Engineer: The target is a DUF1508 domain-containing protein from Bacteroidota, possibly a single domain of it. The site spans strands and loops, mixing hydrophobic and charged side chains.

The target sequence is: MKKPTYTIIEHEDGFNLRLLNENDELILGSTNYTTFKECEKFLATLKVHMCFQTNFCRTKNAKGKFGFEIRTCWDDLIAISNQYETRNEREEAMLEAFDSNKKAVFIYGKHPIQKPISLMHCA

The starting nanobody is: QVQLVESGGGLVQPGGSLRLSCAASRSLSSFYETGWYRQAPGKERESVASHNFLGITDYADSVKGRFTISRDNAKNTVYLQMNSLKPEDTAVYYCTTRDSQDSGESWGQGTQVTVSS

Predicted starting complex, target first:
Amino acid sequence: MKKPTYTIIEHEDGFNLRLLNENDELILGSTNYTTFKECEKFLATLKVHMCFQTNFCRTKNAKGKFGFEIRTCWDDLIAISNQYETRNEREEAMLEAFDSNKKAVFIYGKHPIQKPISLMHCA
Amino acid sequence: QVQLVESGGGLVQPGGSLRLSCAASRSLSSFYETGWYRQAPGKERESVASHNFLGITDYADSVKGRFTISRDNAKNTVYLQMNSLKPEDTAVYYCTTRDSQDSGESWGQGTQVTVSS
């Protein structure tokens, strides 16, 4: 069984930190940074904020999907979660994020596992 | 204050296609979410498509498989490719963004899409 992981992913929008669970599934990602170095330096800040459950802010988007955000005491957004279909799934994910943050190791360039059932078979 | 300028709307026959564009006055990387809403006459605005900075894309059920949101970061432009258009898709389409440094939501002025025989 692998440990949860923080990683940095480069994409068209820059770099962001991603927290992956023990199955390499995405839990949440930080805001974007222009450079790898800025993104890497932000890891310590993100981990500190995620030590406090009061920084986890529940959300519901315009399509009714559930999520959460990590915000500073100044209401600055620093990370967003995956999207969940039910309130219960979101609550479980918040607990998973809180616990995974404590255990996570850093591995550069680790991409989230995406195993969509639709690519294999829709039904 | 970000400015959003939509273009690409117009009149099209049922079954036709249009591509909407939304030019942003800032880098798309500064937004945690970009998207498209639409408002038909006498109806409330509804979310059509969205894309966030984690790469998660979501569509309204009524447009899944027909509409595709995409972006060109070099041009600071978000697109909505609309295929297999139906009269029910007739609406004003709005581009929206949410700023990663501010919880505010920005909207364009809208572009009219009319699907009619």

Analyst: All structures and changes in binding here are predictions, not measurements. Numbering is sequential along each chain, with no antibody scheme. Of the three binding loops, CDR2 initially lies against target Ile80 and reaches target Lys63 and Lys65, while CDR1 touches target Asp13 and Leu77. Each step mutates the template, meaning the best nanobody so far.

Engineer: Estimate whether Leu54 to Ala, Asp58 to Asn and Ser100 to Asp together improve, impair or maintain binding.

Analyst: They likely impair it greatly. In CDR2, Leu54 rests against target Arg18, Leu26, Gly29 and Ile80, and Asp58 forms a salt bridge with target Lys65. Ser100 in CDR3 only grazes target Leu77. The variant has no reliable pose; lost hydrophobic bulk and lost charge pairing are both plausible causes.

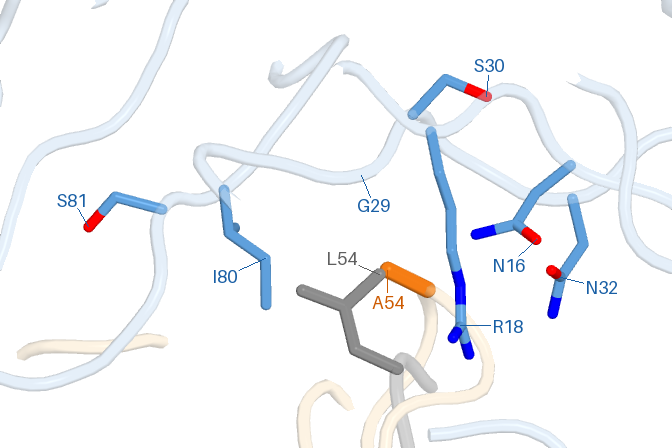
Leu54 to Ala, with the old side chain gray, the new one orange, and target residues including Arg18, Gly29 and Ile80 blue. Only one of the repeated predictions is pictured each time, with dashes for its possible hydrogen bonds; the description keeps to bonds found in a majority of the models.

Engineer: Does binding get worse or better with Asp58 to Trp?

Analyst: Worse, most likely. A bulky neutral ring cannot replace aspartate's salt bridge to target Lys65, which may be why no dependable pose emerges.

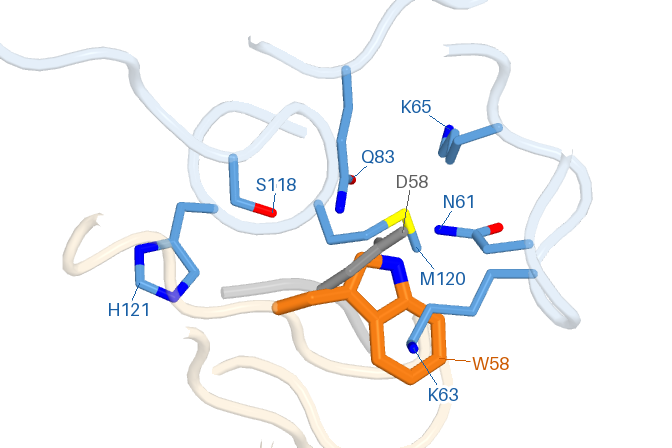
Asp58 to Trp beside target Asn61, Lys63 and Lys65.

Engineer: Is the variant with Asn52 to Asp, Asp58 to Ala and Ser103 to Ala predicted to bind more strongly?

Analyst: No, it appears to bind far more weakly, and its placement is uncertain. Asn52 in CDR2 lies against target Ile80, an awkward neighbour for a charge, and alanine at 58 removes the acid facing target Lys65. Either could matter. Ser103 in CDR3 has no stable contact to lose.

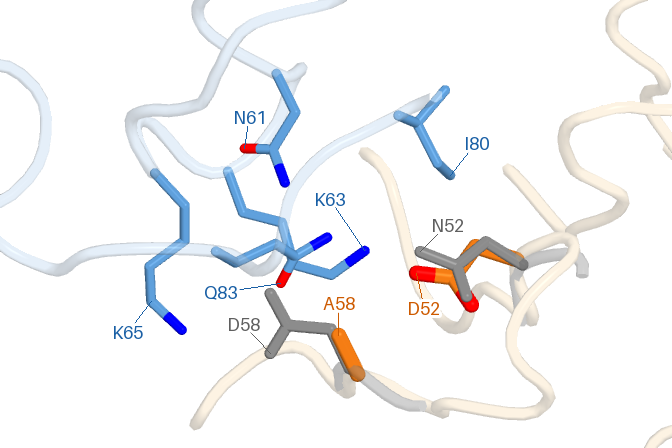
Asp58 to Ala and Asn52 to Asp, laid onto the template's pose, near target Lys63, Lys65 and Ile80.

Engineer: Estimate the effect of Phe31 to Leu with Arg98 to Lys.

Analyst: They likely improve binding, and this becomes the template. Neither position, in CDR1 and CDR3 respectively, holds a steady target contact before or after. However, binder Tyr32 gains a hydrogen bond to target Glu69 and packing against it and target Ile80, so the benefit may be indirect.

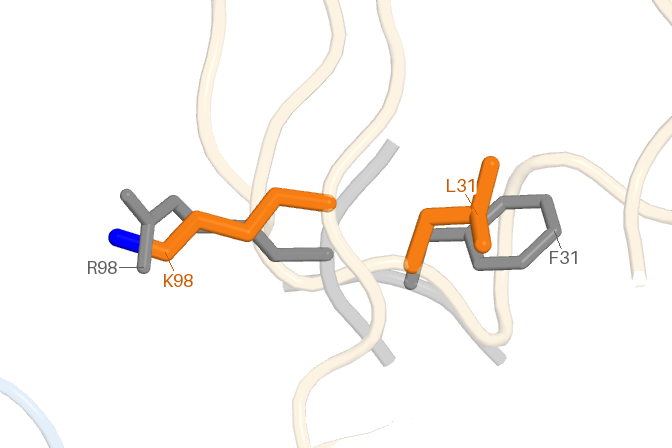
Phe31 to Leu and Arg98 to Lys, with no target residue close enough to draw.

Engineer: Is binding worse or better with Leu28 to Ile, Lys98 to Arg and Gln101 to Ser?

Analyst: Far worse, most likely, with no trustworthy pose. Leu28 in CDR1 and Lys98 lack stable contacts, and Gln101 in CDR3 only brushes target Asp75, Asp76 and Leu77. This reverses one of the mutations just adopted, but the contacts do not explain the drop.

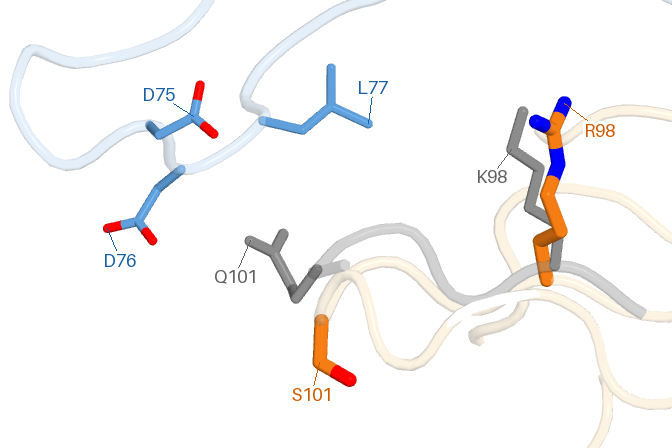
Gln101 to Ser and Lys98 to Arg, laid onto the template's pose, with target Asp75, Asp76 and Leu77.

Engineer: Are Ser29 to Thr and Asp58 to Thr predicted to strengthen binding?

Analyst: No, it appears much weaker, and the pose is unresolved. Ser29 in CDR1 touches target Asp13. In this template, Asp58 hydrogen-bonds to target Asn61 and pairs with target Lys65, so a neutral threonine there may be the problem, though neither mutation is isolated.

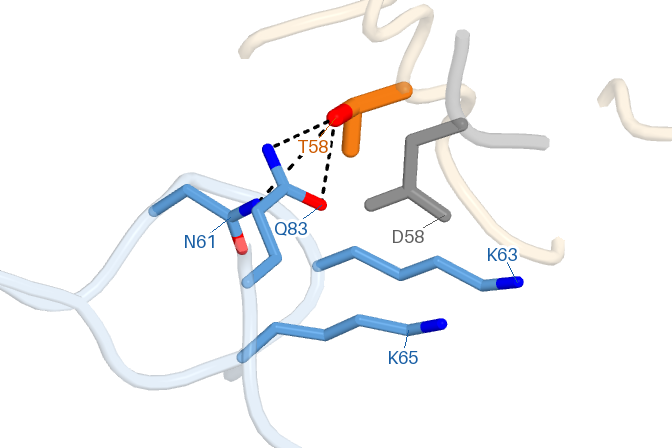
Asp58 to Thr beside target Asn61, Lys63 and Lys65.

Engineer: Estimate whether Ser50 to Gly with Phe53 to Leu improves, impairs or maintains binding.

Analyst: It likely maintains it, so the template stays. In CDR2, glycine loses serine's hydrogen bond to target Lys63, and leucine keeps target Thr31 and Ile80 but lets go of target Ser30 and Leu77. Binder Asp58 also loses its salt bridge. New hydrogen bonds may compensate, from binder Tyr32 to target Arg71 and between the backbones of binder Ser100 and target Leu77.

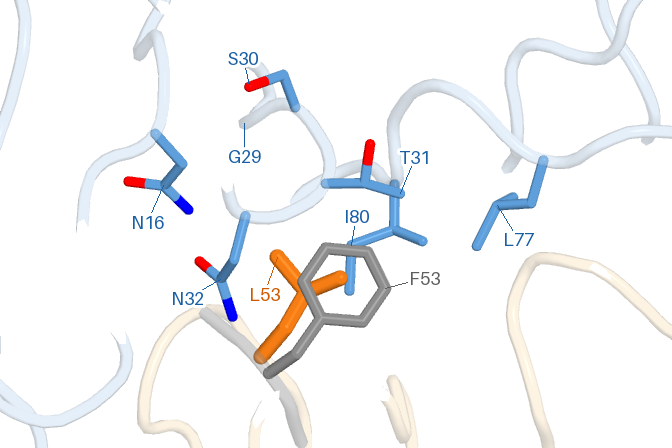
Phe53 to Leu among target Ser30, Thr31, Leu77 and Ile80.

Engineer: Does binding get worse or better with Ser50 to Asn, Leu54 to Trp and Asp102 to Glu?

Analyst: Much worse, most likely, and the variant cannot be placed reliably. Tryptophan may be too large for Leu54's spot against target Arg18, Gly29 and Ile80, while asparagine could disturb Ser50's bond to target Lys63. Asp102 in CDR3 has no lasting contact.

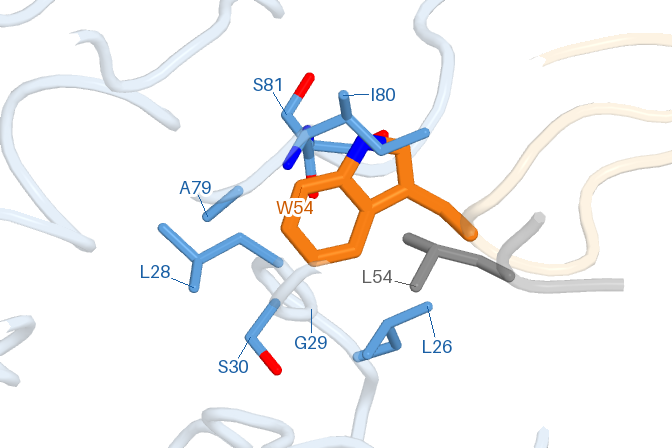
Leu54 to Trp, laid onto the template's pose, near target Leu26, Gly29 and Ile80.

Engineer: Is Gln101 to Glu with Asp102 to Ser predicted to bind more strongly?

Analyst: No, it appears far weaker, without a settled pose. The pair moves a negative charge to position 101, which skims target Asp75 and Asp76. Repulsion is possible, but neutral serine there also belongs to a losing variant, so charge may not be the whole explanation.

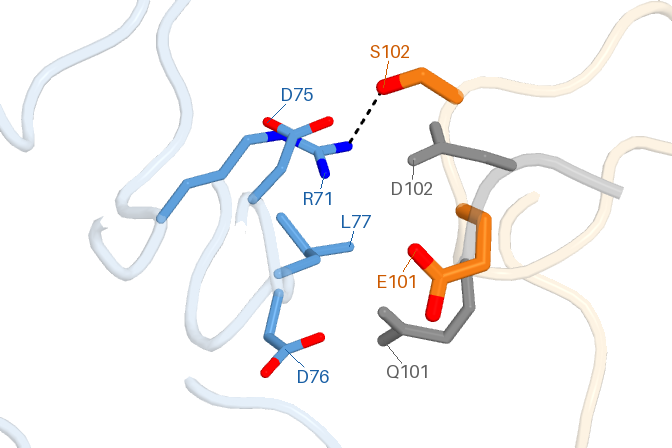
Gln101 to Glu and Asp102 to Ser near target Arg71, Asp75 and Asp76.

Engineer: Estimate the effect of Ser29 to Thr, Tyr59 to Trp and Asp102 to Asn.

Analyst: They likely impair binding. Threonine keeps the contact with target Asp13, position 59 in CDR2 goes from grazing target Lys63 to a backbone hydrogen bond with it, and position 102 still has no steady partner. These contacts leave the loss unexplained.

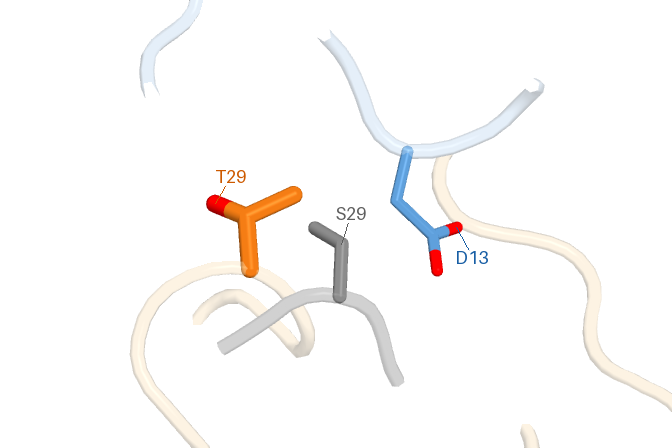
Ser29 to Thr beside target Asp13.

Engineer: Is binding worse or better with Leu54 to Ile, Asp58 to Pro and Tyr59 to Trp?

Analyst: Far worse, most likely, with no credible pose. Proline removes the acid facing target Lys65 and constrains the backbone, while isoleucine branches earlier than leucine and may sit poorly against target Gly29 and Ile80. Tyr59 has little contact to lose, but the blame cannot be divided.

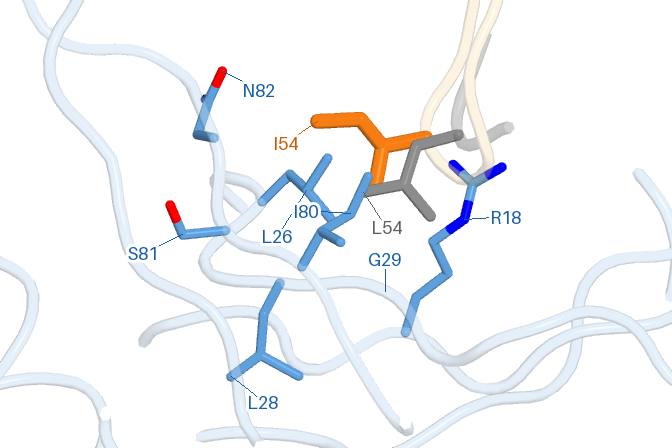
Leu54 to Ile among target Arg18, Leu26, Gly29 and Ile80.

Engineer: Are Phe53 to Ile, Gln101 to Glu and Glu105 to Pro predicted to strengthen binding?

Analyst: No, it appears much weaker, and the arrangement is uncertain. Phe53 covers target Ser30, Thr31, Leu77 and Ile80, yet the earlier leucine variant holds level without the ring. Glutamate near target Asp75 and Asp76 could hurt, as could proline reshaping CDR3 from a position with no steady contact.

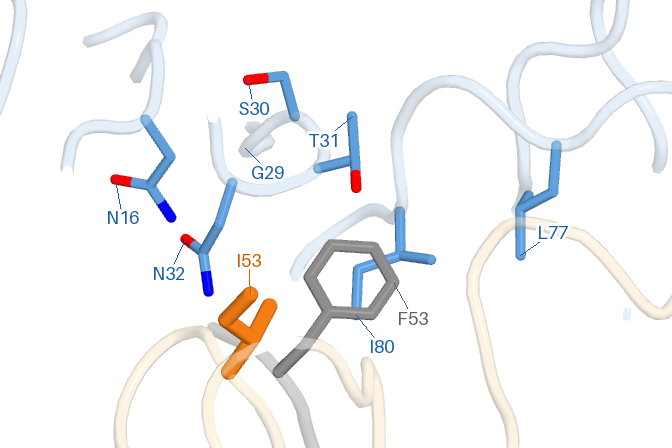
Phe53 to Ile among target Ser30, Thr31, Leu77 and Ile80.

Engineer: Estimate whether Tyr32 to Phe improves, impairs or maintains binding.

Analyst: It likely impairs it severely, leaving no reliable pose. Tyr32 in CDR1 lies against target Leu77 and Ile80 and hydrogen-bonds to target Glu69. Phenylalanine lacks only the hydroxyl, suggesting that this template depends on that group.

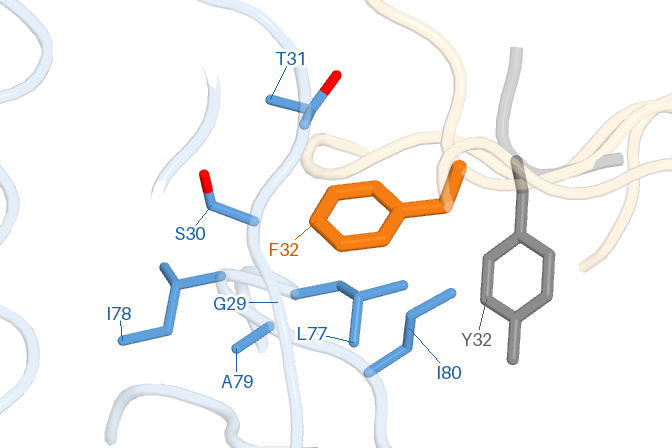
Tyr32 to Phe near target Leu77, Ile78, Ala79 and Ile80.

Engineer: Does binding get worse or better with Phe53 to Val?

Analyst: Better, most likely, and this becomes the template. Valine keeps target Thr31 and Ile80, releases target Ser30 and Leu77, and the pose shifts. Binder Tyr32 leaves target Glu69 and gains target Ser30 and Thr31, while binder Ser30 gains a backbone hydrogen bond to target Thr31. The smaller side chain may let CDR1 settle closer.

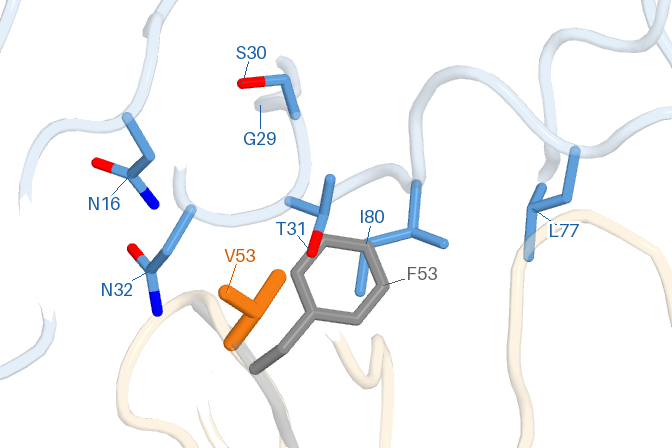
Phe53 to Val among target Ser30, Thr31, Leu77 and Ile80.

Engineer: Is the variant with Tyr32 to Arg, Leu54 to Asp and Tyr59 to Leu predicted to bind more strongly?

Analyst: No, it appears far weaker and has no dependable placement. Tyr32 now lies along target Leu77 through Ile80, and Leu54 meets target Leu26 and Ile80. Charges probably suit this hydrophobic surface poorly. Tyr59 bonds to target Lys63 through its backbone, which leucine could in principle preserve.

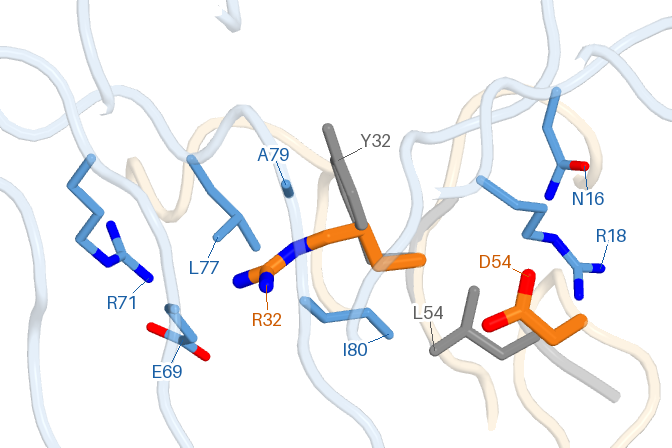
Tyr32 to Arg and Leu54 to Asp, laid onto the template's pose, near target Arg18, Glu69, Leu77 and Ile80.

Engineer: Estimate the effect of binder Ser30 to Thr, Leu31 to Pro and Tyr32 to Val.

Analyst: They likely impair binding greatly. Valine retains target Leu77 and Ile80 but loses the ring's wider coverage and tyrosine's hydrogen bonds to the target backbone. Proline loses a faint touch on target Thr31 and may distort CDR1. Threonine gains target Asp13 and Asn32, but binder Ser29 loses both.

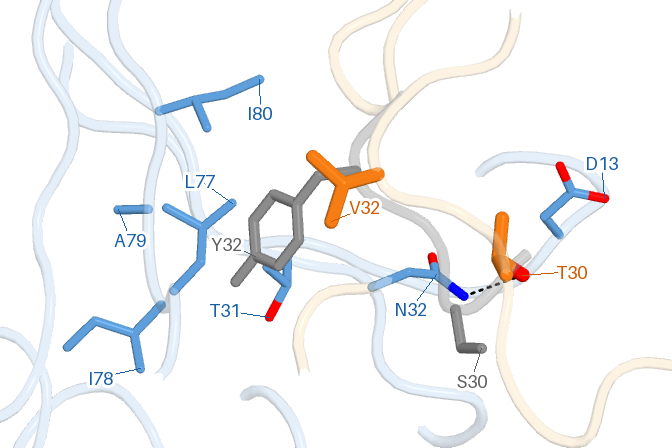
Tyr32 to Val and Ser30 to Thr near target Asp13, Asn32, Leu77 and Ile80.

Engineer: Is binding worse or better with Leu28 to Ile, Asp58 to Glu and Asp102 to Gly?

Analyst: Better, most likely, and all three enter the template. In the shifted pose, Asp58 bonds to target Gln83 and lacks its salt bridge. The longer glutamate regains target Asn61 and Lys65. Position 102 goes from brushing target Arg71 to backbone hydrogen bonds with it and target Asp75, perhaps through glycine's flexibility. Position 28 still makes no steady contact, and no single mutation can take the credit.

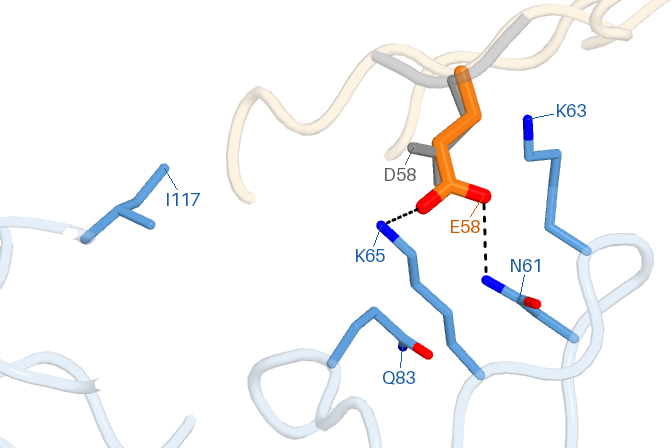
Asp58 to Glu beside target Asn61, Lys63, Lys65 and Gln83.

Engineer: Are Tyr32 to Phe, Asp99 to Ser and Glu105 to Leu predicted to strengthen binding?

Analyst: Yes, it appears stronger, and this becomes the template. Phenylalanine gives up hydrogen bonds to the backbone of target Leu77 and Ile78, but keeps the ring's packing and adds target Ser30. In CDR3, position 99 still only grazes target Leu77, and 105 has no stable partner. Removing two acids may ease the approach to the target's acidic loop. Either that or the shifted pose could explain why phenylalanine is now tolerated.

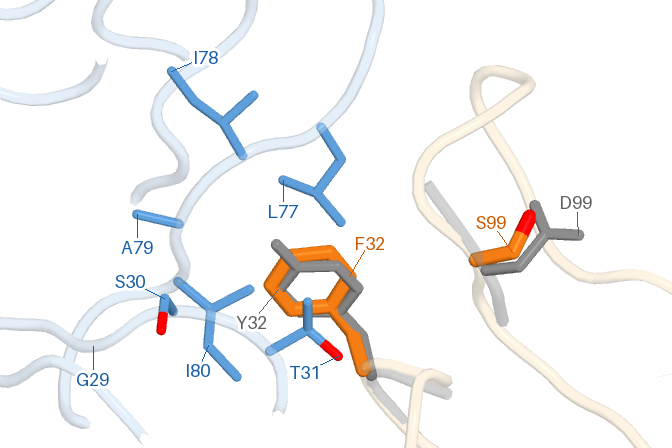
Tyr32 to Phe and Asp99 to Ser near target Ser30, Thr31, Leu77 and Ile80.

Engineer: Estimate whether Tyr59 to Arg improves, impairs or maintains binding.

Analyst: It likely maintains it, and the template stays. Both residues bond to target Lys63 through their backbone, which probably explains why this swap matters little.

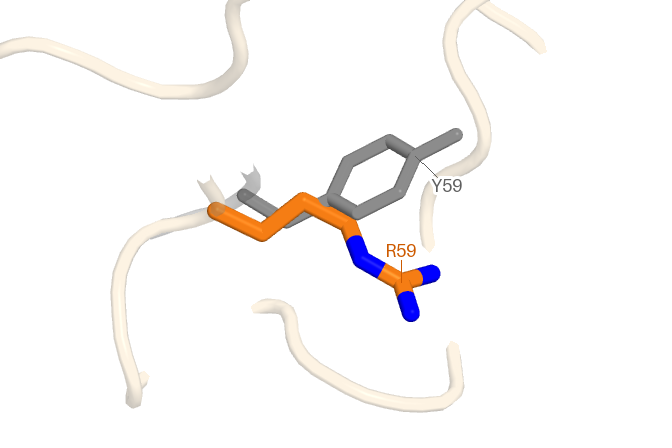
Tyr59 to Arg, with no target residue close enough to draw.

Engineer: Which design is best overall?

Analyst: The current template, predicted to bind far better than the start, with a confidently modelled interface. Its new residues are Ile28, Leu31, Phe32, Val53, Glu58, Lys98, Ser99, Gly102 and Leu105.

Its sequence is: QVQLVESGGGLVQPGGSLRLSCAASRSISSLFETGWYRQAPGKERESVASHNVLGITEYADSVKGRFTISRDNAKNTVYLQMNSLKPEDTAVYYCTTKSSQGSGLSWGQGTQVTVSS

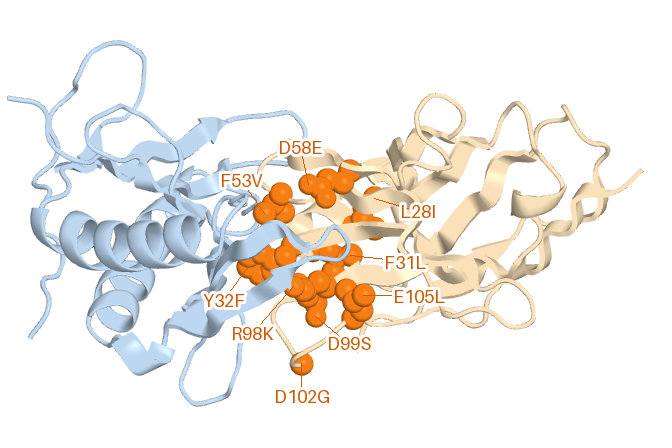
The final complex, with the target pale blue, the binder pale orange, and side chains that differ from the start as orange spheres.

Engineer: What does this target want from a binder?

Analyst: The predictions favor hydrophobic cover around target Ile80: an aromatic ring at binder position 32, a compact valine at 53 and leucine at 54. Around that, they favor an acid at 58 that reaches target Lys65. The best model also pairs binder Lys98 with target Glu69, framework Asp61 with target Lys63, and framework Arg71 with target Asp13, while the CDR3 backbone at 100 and 102 bonds to target Leu77 and Arg71.

They disfavor variants with a neutral residue at 58, a charge at 32, 52 or 54, or a replacement for Leu54 or Gln101, though most of that evidence comes from combined mutations. Whether the ring at 32 needs a hydroxyl appears to depend on the pose and the accompanying residues.